# Nanobody design against an Immunity protein 40 domain-containing protein

Target, an Immunity protein 40 domain-containing protein from Pseudomonadota: MSDLDLLPKYLADKSISEQEIVLPTAEAIEAIDILESQGYLVLGWEGWVKSSNGVIGHQNAPQGTISLEGLSVASAAQLCRETIQKEAAQWLTSNQGSKDELHICITV

Starting nanobody (numbered sequentially along the chain): EVKLVESGGGLVQPGGSLRLSCAASGSISTFDVMGWYRQTPGKQRDLVADILSSGTADYGDSVKGRFTISRDNTKNTVYLQMNSLKPEDTAVYYCYGFDISRGSYWGQGTQVTVSS

Here is the predicted structure of the unmutated complex.
């Protein structure tokens, strides 16, 4: 069973991973909203970078969070949204002109 | 080393008010989330309220409209204004802090008793 089964098909199909929720920033935010509305605790996120040649790596990607176990569903979701938006903006500033694509891996 | 110290608990009559404070000291300059949980004997800790460093607050259903959480990030301090207190609010109130790099921290608790 994969965490992608928690998402509607239109969103799950956009994941670059067959096993994990790994989505571009805007879609990752949408996934967090959906998971929160369904009562799921988002346990955290980390950055994945897809290079122009298709290689996926974590080097130079935003590190994200440690486990958010213990927070309320609402506070974990909001913390993820705020930190994703901040770190994605910082990543884009640091990588202007790059063809690399930032994705957000969400753990549930 | 990180320490959370609660103050402001005590005995109050129904309908009264109390203000709780929790000051953090140590190596974490600003917690990402601070808040309050409460526990009665034999029950799980329940969220009372929490507040992100951005100012976004969340409340447990039973306290909405009566309790207000606030924080001062420069003092690393969280406050809980508790109005219209009911006997059902009687509990040990625990200060809570969360840092996205280091995890969760808890205070030792302060007793709030609402009784005539």
């Amino acid at each position: 069973m994969s965490d992608l089964d928690l998402l509607p098909k239109y969103l799950a199909d956009k994941s670059i991973s067959e096993q994990e929720i790994v989505l571009p920033t805007a879609e990752a935010i949408e996934a967090i909203d959906i998971l929160e509305s369904q009562g799921y605790l988002v346990l955290g996120w980390e950055g994945w970078v897809k290079s122009s040649n298709g290689v996926i790596g974590h080097q130079n990607a935003p590190q994200g969070t440690i486990s958010l176990e213990g927070l309320s569903v609402a506070s974990a979701a909001q913390l993820c949204r705020e930190t994703i938006q901040k770190e994605a903006a910082q990543w884009l500033t640091s990588n202007q002109g790059s063809k690399d694509e930032l994705h957000i891996c969400i753990t549930v | 080393e990180v320490k959370l110290v609660e103050s402001g608990g005590g005995l109050v009559q129904p309908g009264g008010s109390l203000r709780l404070s929790c000051a953090a000291s140590g190596s974490i300059s600003t917690f990402d989330v601070m808040g309050w949980y409460r526990q009665t004997p034999g029950k799980q800790r329940d969220l009372v309220a929490d507040i992100l460093s951005s100012g976004t607050a969340d409340y447990g259903d039973s306290v909405k409209g009566r309790f207000t959480i606030s924080r001062d990030n420069t003092k690393n301090t969280v406050y809980l204004q508790m109005n219209s207190l009911k006997p059902e609010d009687t509990a040990v109130y625990y200060c809570y802090g969360f840092d996205i790099s280091r995890g969760s921290y808890w205070g030792q608790g302060t007793q709030v008793t609402v009784s005539s």

All structures and effects here came from computational prediction, and none was confirmed by experiment.

## The three CDRs at the binding site

For the Thr30Ser/Asp58Asn/Ser101His variant, the predicted strength of binding persisted. Binder position 30 had no stable contact with either side chain. Asn58, like the aspartate, only grazed the target's Ala74 and Ser75, and His101 brushed target loop residues Gln63, Gly64 and Ile66. None made a firm contact, and the starting design remained the incumbent.

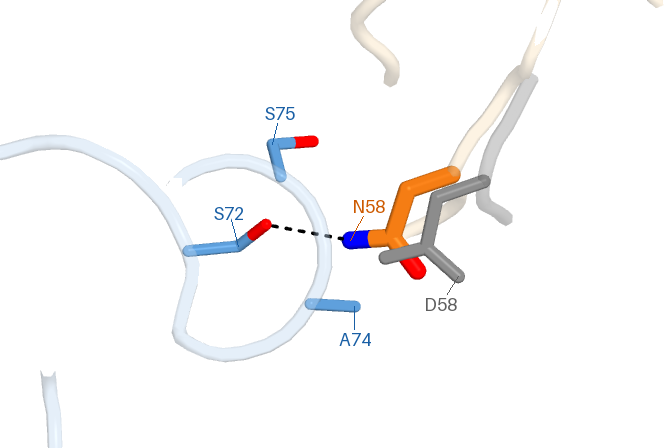
Asp58Asn near target Ser72, Ala74 and Ser75, with the old side chain gray, the new one orange and target residues blue. Only one of the repeated predictions is pictured each time, with dashes for its possible hydrogen bonds; some don't hold up in repeat predictions, and the text doesn't count them.

Asp50Thr/Phe98Trp/Ser101Gly/Gly103Ala was predicted to make the binder stick far less tightly. In the incumbent, Asp50 hydrogen-bonded to target Ser75, and Phe98 lay against target Ile66, Leu68, Leu71 and Leu79. The variant could not be placed reliably, so its contacts were unknown. Losing the hydrogen bond or crowding the hydrophobic patch could each have contributed.

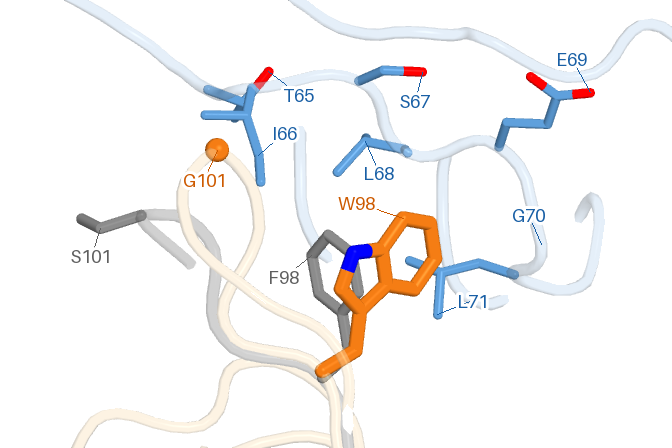
Phe98Trp and Ser101Gly laid onto the earlier design's pose, beside target residues Thr65 through Leu71.

In the Asp32Phe/Val33Ile/Asp58His/Phe98Ser variant, modelled recognition of the target was much poorer. Again no dependable binding mode emerged. A small, polar serine at binder position 98 would leave the hydrophobic patch largely uncovered, which made it a plausible cause, although the other mutations could not be cleared.

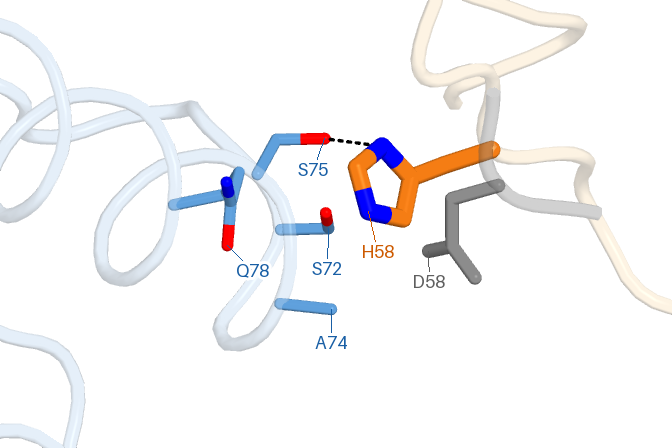
Asp58His with target Ser72, Ala74, Ser75 and Gln78.

## CDR3 at the target loop and CDR2 along the helix

Compared with the incumbent, Ile100Asn was computed to be positive for binding. In CDR3, Ile100 had made a backbone-to-backbone hydrogen bond with target Ile66 and rested against target Thr83. Asn100 hydrogen-bonded to the backbone of target Gly64 and Ile66 and lay against Thr65. The loop's exposed backbone apparently rewarded a side chain with polar groups to offer. This variant became the incumbent.

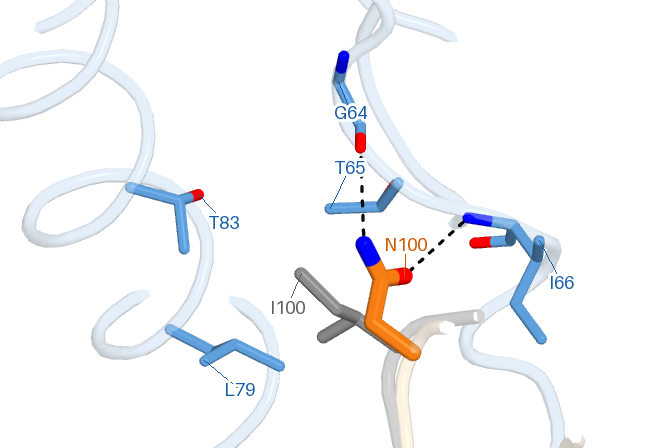
Ile100Asn with target Gly64, Thr65, Ile66, Leu79 and Thr83.

With Leu52Met/Asp58Ile/Tyr96Phe, predicted binding improved over the incumbent. In CDR2, the longer Met52 kept leucine's contacts with target Ser75, Gln78 and Leu79 and also reached Glu82. Ile58 exchanged aspartate's hydrogen bond to target Ser72 for packing against Ala74, Ser75 and Gln78. Phe96 met target Leu71 as tyrosine had.

Nearby, binder Thr56 gained a hydrogen bond to target Glu82, binder Val33 shifted from target Leu71 to Leu79, and framework Tyr37 lost its bond to the backbone of target Gly70. Broader nonpolar coverage of the helix may have explained the gain, but no single mutation could be credited. All three were carried forward.

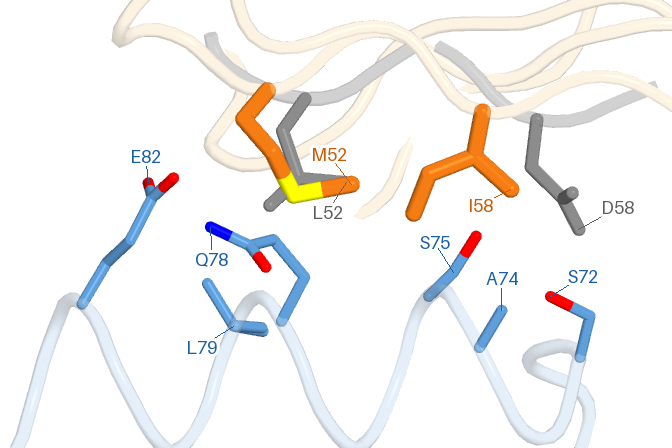
Leu52Met and Asp58Ile with target Ser72, Ala74, Ser75, Gln78, Leu79 and Glu82.

For the Ser101His variant, the expected strength of binding stayed about the same. Histidine only skimmed target Ile66, as serine had, consistent with a position at the edge of the interface. Ser101 was retained.

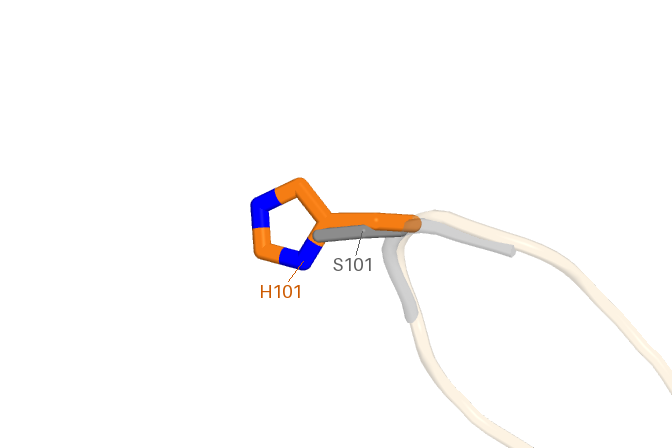
Ser101His, with no target residue close enough to be drawn.

Ile58Tyr/Asp99Tyr/Gly103Phe made the binder stick less tightly in the prediction. Tyr58 kept target Ala74 and Ser75 but lost Gln78, and binder Asp50 and Met52 stopped packing against target Ser75. The new CDR3 rings at 99 and 103 found no lasting partner. Binder Tyr37 recovered its bond to target Gly70, but the added bulk seemed to have loosened CDR2's fit on the helix.

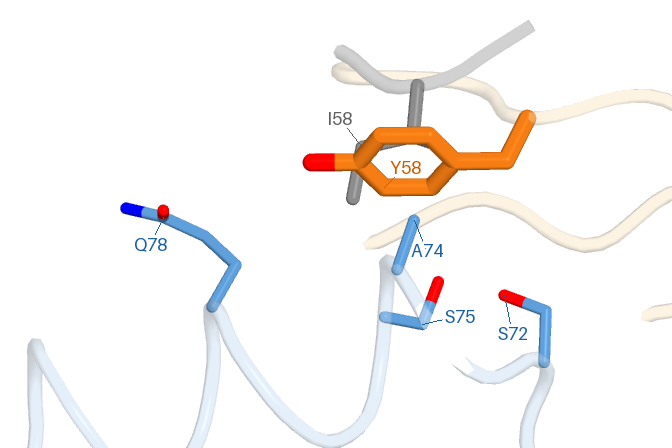
Ile58Tyr with target Ser72, Ala74, Ser75 and Gln78.

## The Ser75 and Glu82 contacts and the hydrophobic patch

In the Asp50Asn/Phe98Trp/Ser101Leu/Gly103Glu variant, predicted recognition was far poorer. The nanobody adopted a different pose. Asn50 hydrogen-bonded to target Glu82 instead of Ser75, and Trp98 left the hydrophobic patch for target Thr83 and Glu87. Binder Leu101 and Glu103 made no stable contacts. The new interactions evidently did not make up for the original arrangement.

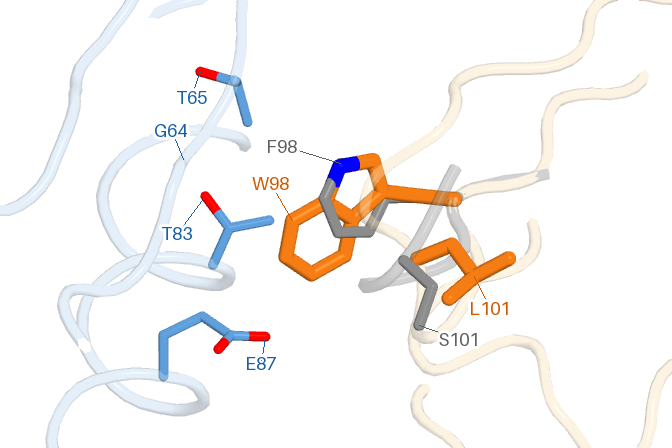
Phe98Trp and Ser101Leu, with the old binder laid onto the new pose, near target Gly64, Thr65, Thr83 and Glu87.

Against the incumbent, Asp32Gly/Ser54Met/Phe98Tyr/Asp99Asn was computed to be negative for binding. Met54 could only pack against target Glu82, where serine had made a hydrogen bond. Tyr98 kept the hydrophobic contacts and bonded to the backbone of target Ser67, while binder Asn100 lost its hold on target Gly64 and Thr65. Binder positions 32 and 99 stayed marginal. The lost polar contacts may have outweighed the new one.

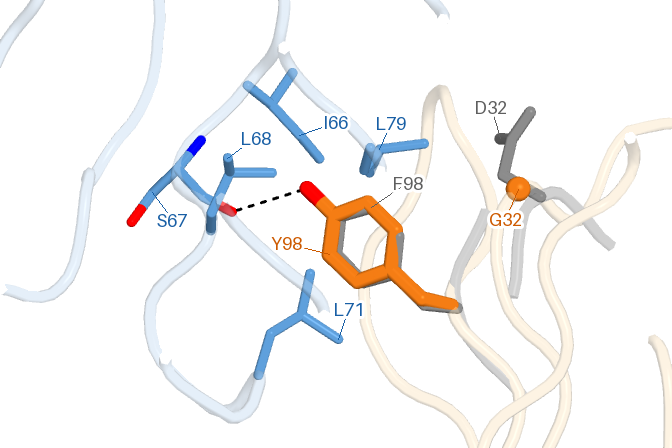
Phe98Tyr and Asp32Gly with target Ile66, Ser67, Leu68, Leu71 and Leu79.

With Asp50Thr alone, predicted binding deteriorated sharply. The binder could no longer be positioned with confidence. Asp50 had both packed against and hydrogen-bonded to target Ser75, and threonine's branched, neutral side chain probably could not reproduce that geometry. This mutation might by itself have accounted for the earlier large loss in the variant containing it.

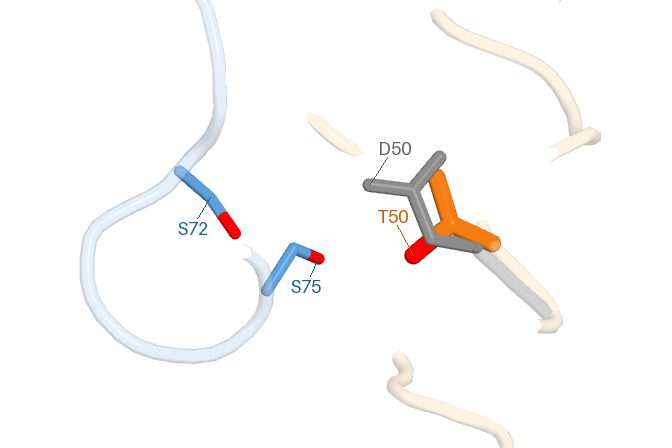
Asp50Thr laid onto the earlier design's pose, with target Ser72 and Ser75.

For the Val33Glu/Thr56Pro/Ile58Leu variant, the modelled strength of binding shrank greatly. No trustworthy pose was found, so any explanation was tentative. Glu33 put a charge where valine had met target Leu79. Pro56 removed the hydroxyl available to target Glu82 and could have distorted CDR2, and Leu58 reshaped a side chain that had lain along the helix.

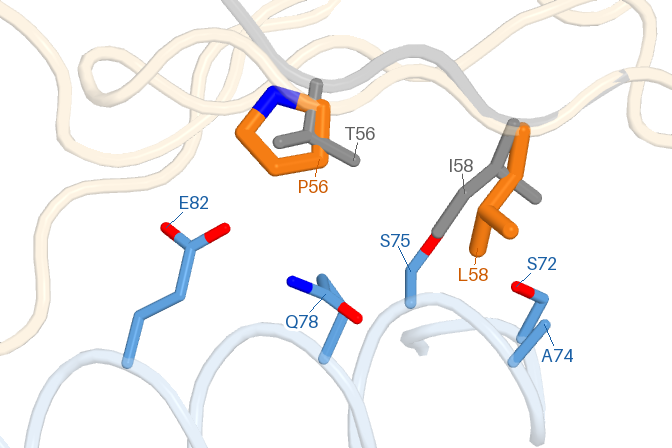
Ile58Leu and Thr56Pro laid onto the earlier design's pose, with target Ser72, Ala74, Ser75, Gln78 and Glu82.

Ser54Asn/Thr56Lys/Phe98Leu/Arg102Asp was expected to make the binder hold on far less tightly. Asn54 preserved the hydrogen bond to target Glu82, but Lys56 lost its own and formed no salt bridge in its place. Leu98 retained only target Leu71 from the patch, binder Met52 lost target Leu79, and binder Asp102 had no steady partner. Contacts thinned in several places, leaving no clear culprit.

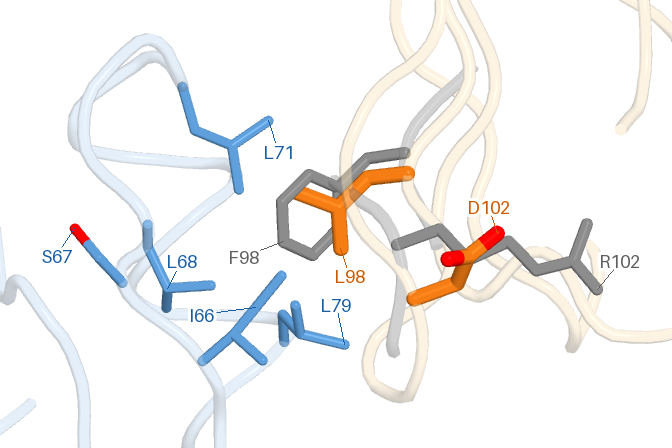
Phe98Leu and Arg102Asp with target Ile66, Ser67, Leu68, Leu71 and Leu79.

## CDR3 between the target's loop and helix

In the Val33Ile/Thr56Val/Asp99Val/Asn100Arg variant, predicted recognition of the target was better. Arg100 hydrogen-bonded to the backbone of target Gln63 and Gly64, paired main chains with Ile66, packed against Thr65, Thr83 and Glu87, and formed a salt bridge with Glu87. Its length let it span loop and helix, whereas asparagine had engaged only the loop.

In CDR1, the larger Ile33 touched both target Leu71 and Leu79, while binder Phe98 lost Leu71. Val56 kept target Gln78 but gave up the bond to Glu82, and Val99 made no stable contact. The gain belonged to the set, which became the incumbent.

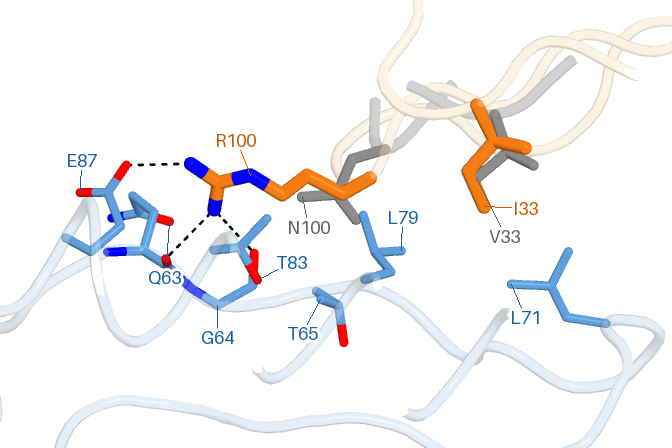
Asn100Arg and Val33Ile with target Gln63, Gly64, Thr65, Leu71, Leu79, Thr83 and Glu87.

Relative to the incumbent, Phe98Leu was computed to be flat for binding. Phenylalanine had packed against target Ile66, Leu68 and Leu79, whereas leucine only grazed the two leucines. The contacts did not explain this tolerance, but the ring was apparently dispensable in this background. Phe98 was kept.

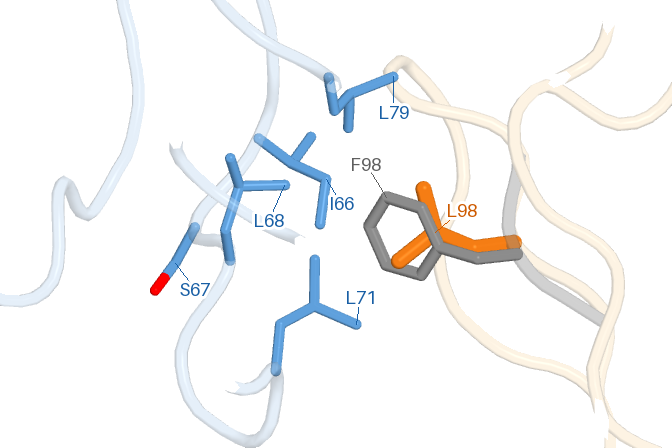
Phe98Leu with target Ile66, Ser67, Leu68, Leu71 and Leu79.

With Ile33Val/Met52Gln/Ile58Phe/Arg100Gly, predicted binding fell far below the incumbent's. Gly100 retained only the main-chain bond to target Ile66. Val33 and Gln52 both lost target Leu79, Gln52 also lost Glu82, and Phe58 moved off the helix to target Ser72. Stripping contacts from both loop and helix probably added up.

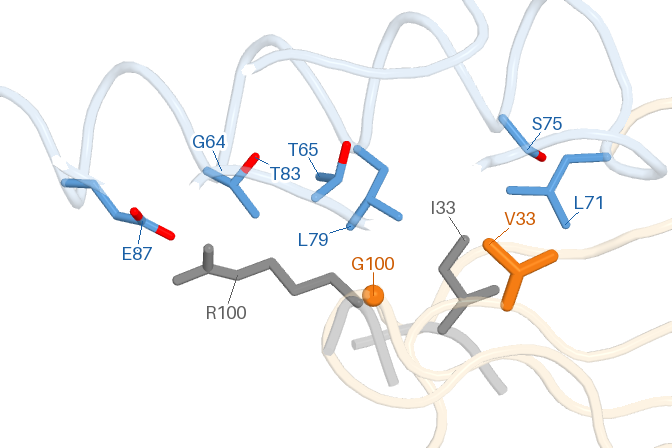
Arg100Gly and Ile33Val with target Gly64, Thr65, Leu71, Ser75, Leu79, Thr83 and Glu87.

For the Arg100His variant, the predicted strength of binding was essentially unchanged. Histidine lost the bonds to target Gln63 and Gly64 but kept the main-chain bond to Ile66, packed against Thr65, Leu79 and Thr83, and hydrogen-bonded to Glu87. This suggested that a polar side chain spanning loop and helix could suffice without a salt bridge. Arg100 stayed.

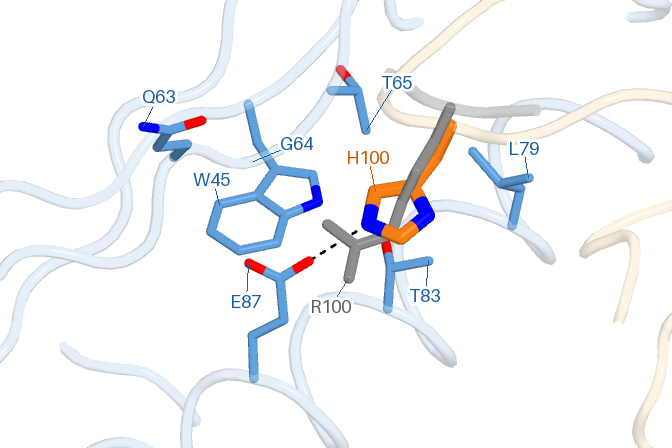
Arg100His with target Trp45, Gln63, Gly64, Thr65, Leu79, Thr83 and Glu87.

Ser101Gly made the binder stick less tightly in the model. Serine had scarcely contacted target Ile66, yet with glycine there, neighbouring Arg100 lost its bonds to the backbone of target Gln63 and Gly64. Since histidine had been tolerated at 101 earlier, the likely cause was glycine's flexibility unsettling CDR3.

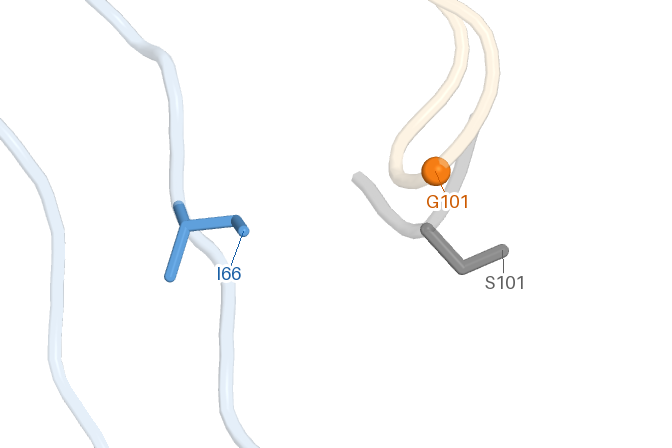
Ser101Gly with target Ile66.

In the Phe98Tyr variant, computed recognition was far poorer. Tyr98 hydrogen-bonded to the backbone of target Ser67 and kept Leu68 and Leu79, but lost Ile66, and binder Arg100 lost its bond to target Gln63. Accommodating the hydroxyl may have shifted CDR3, as the earlier Tyr98 variant also hinted, though these small changes did not fully explain so large a loss.

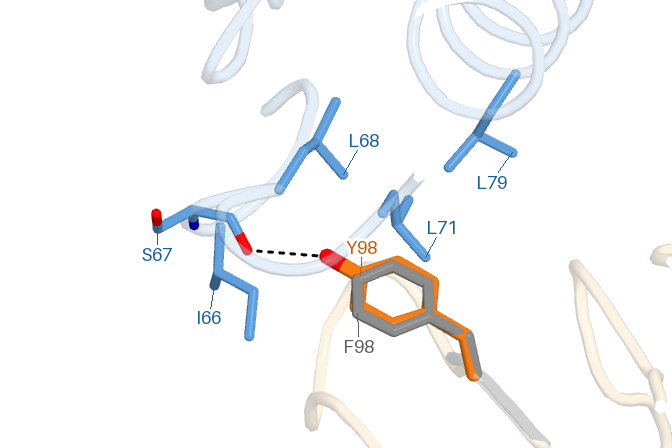
Phe98Tyr with target Ile66, Ser67, Leu68, Leu71 and Leu79.

## The whole interface

The best design carried Val33Ile/Leu52Met/Thr56Val/Asp58Ile/Tyr96Phe/Asp99Val/Ile100Arg. It was predicted to bind far better than the starting nanobody, with a confidently modelled interface.

Final sequence: EVKLVESGGGLVQPGGSLRLSCAASGSISTFDIMGWYRQTPGKQRDLVADIMSSGVAIYGDSVKGRFTISRDNTKNTVYLQMNSLKPEDTAVYYCFGFVRSRGSYWGQGTQVTVSS

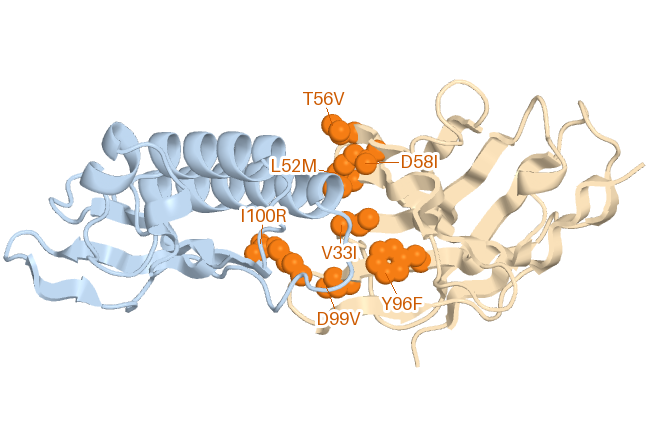
The final complex, with the target pale blue, the binder pale orange and side chains that differ from the start shown as orange spheres.

The predictions favored a binder that gripped both the target's loop and its adjacent helix. Binder position 100 linked them, and did best with a sizeable polar side chain, arginine or histidine, reaching from target Thr65 to Glu87. Asp50, bonded to target Ser75, appeared to be a key anchor. Ser54 supplied a hydrogen bond to target Glu82, although its value was never isolated.

Elsewhere the favored side chains were nonpolar. Binder Met52, Val56 and Ile58 covered the helix around target Ser75 and Gln78, while binder Ile33, Phe96 and Phe98 together covered target Ile66, Leu68, Leu71 and Leu79. Leucine was also tolerated at 98 in the final background.

The predictions argued most directly against threonine at binder position 50, tyrosine at 98 and glycine at 101. Tryptophan or serine at 98, aromatic rings at 58, glutamate at 33, proline at 56 and glycine at 100 were also suspect, but appeared only alongside other mutations.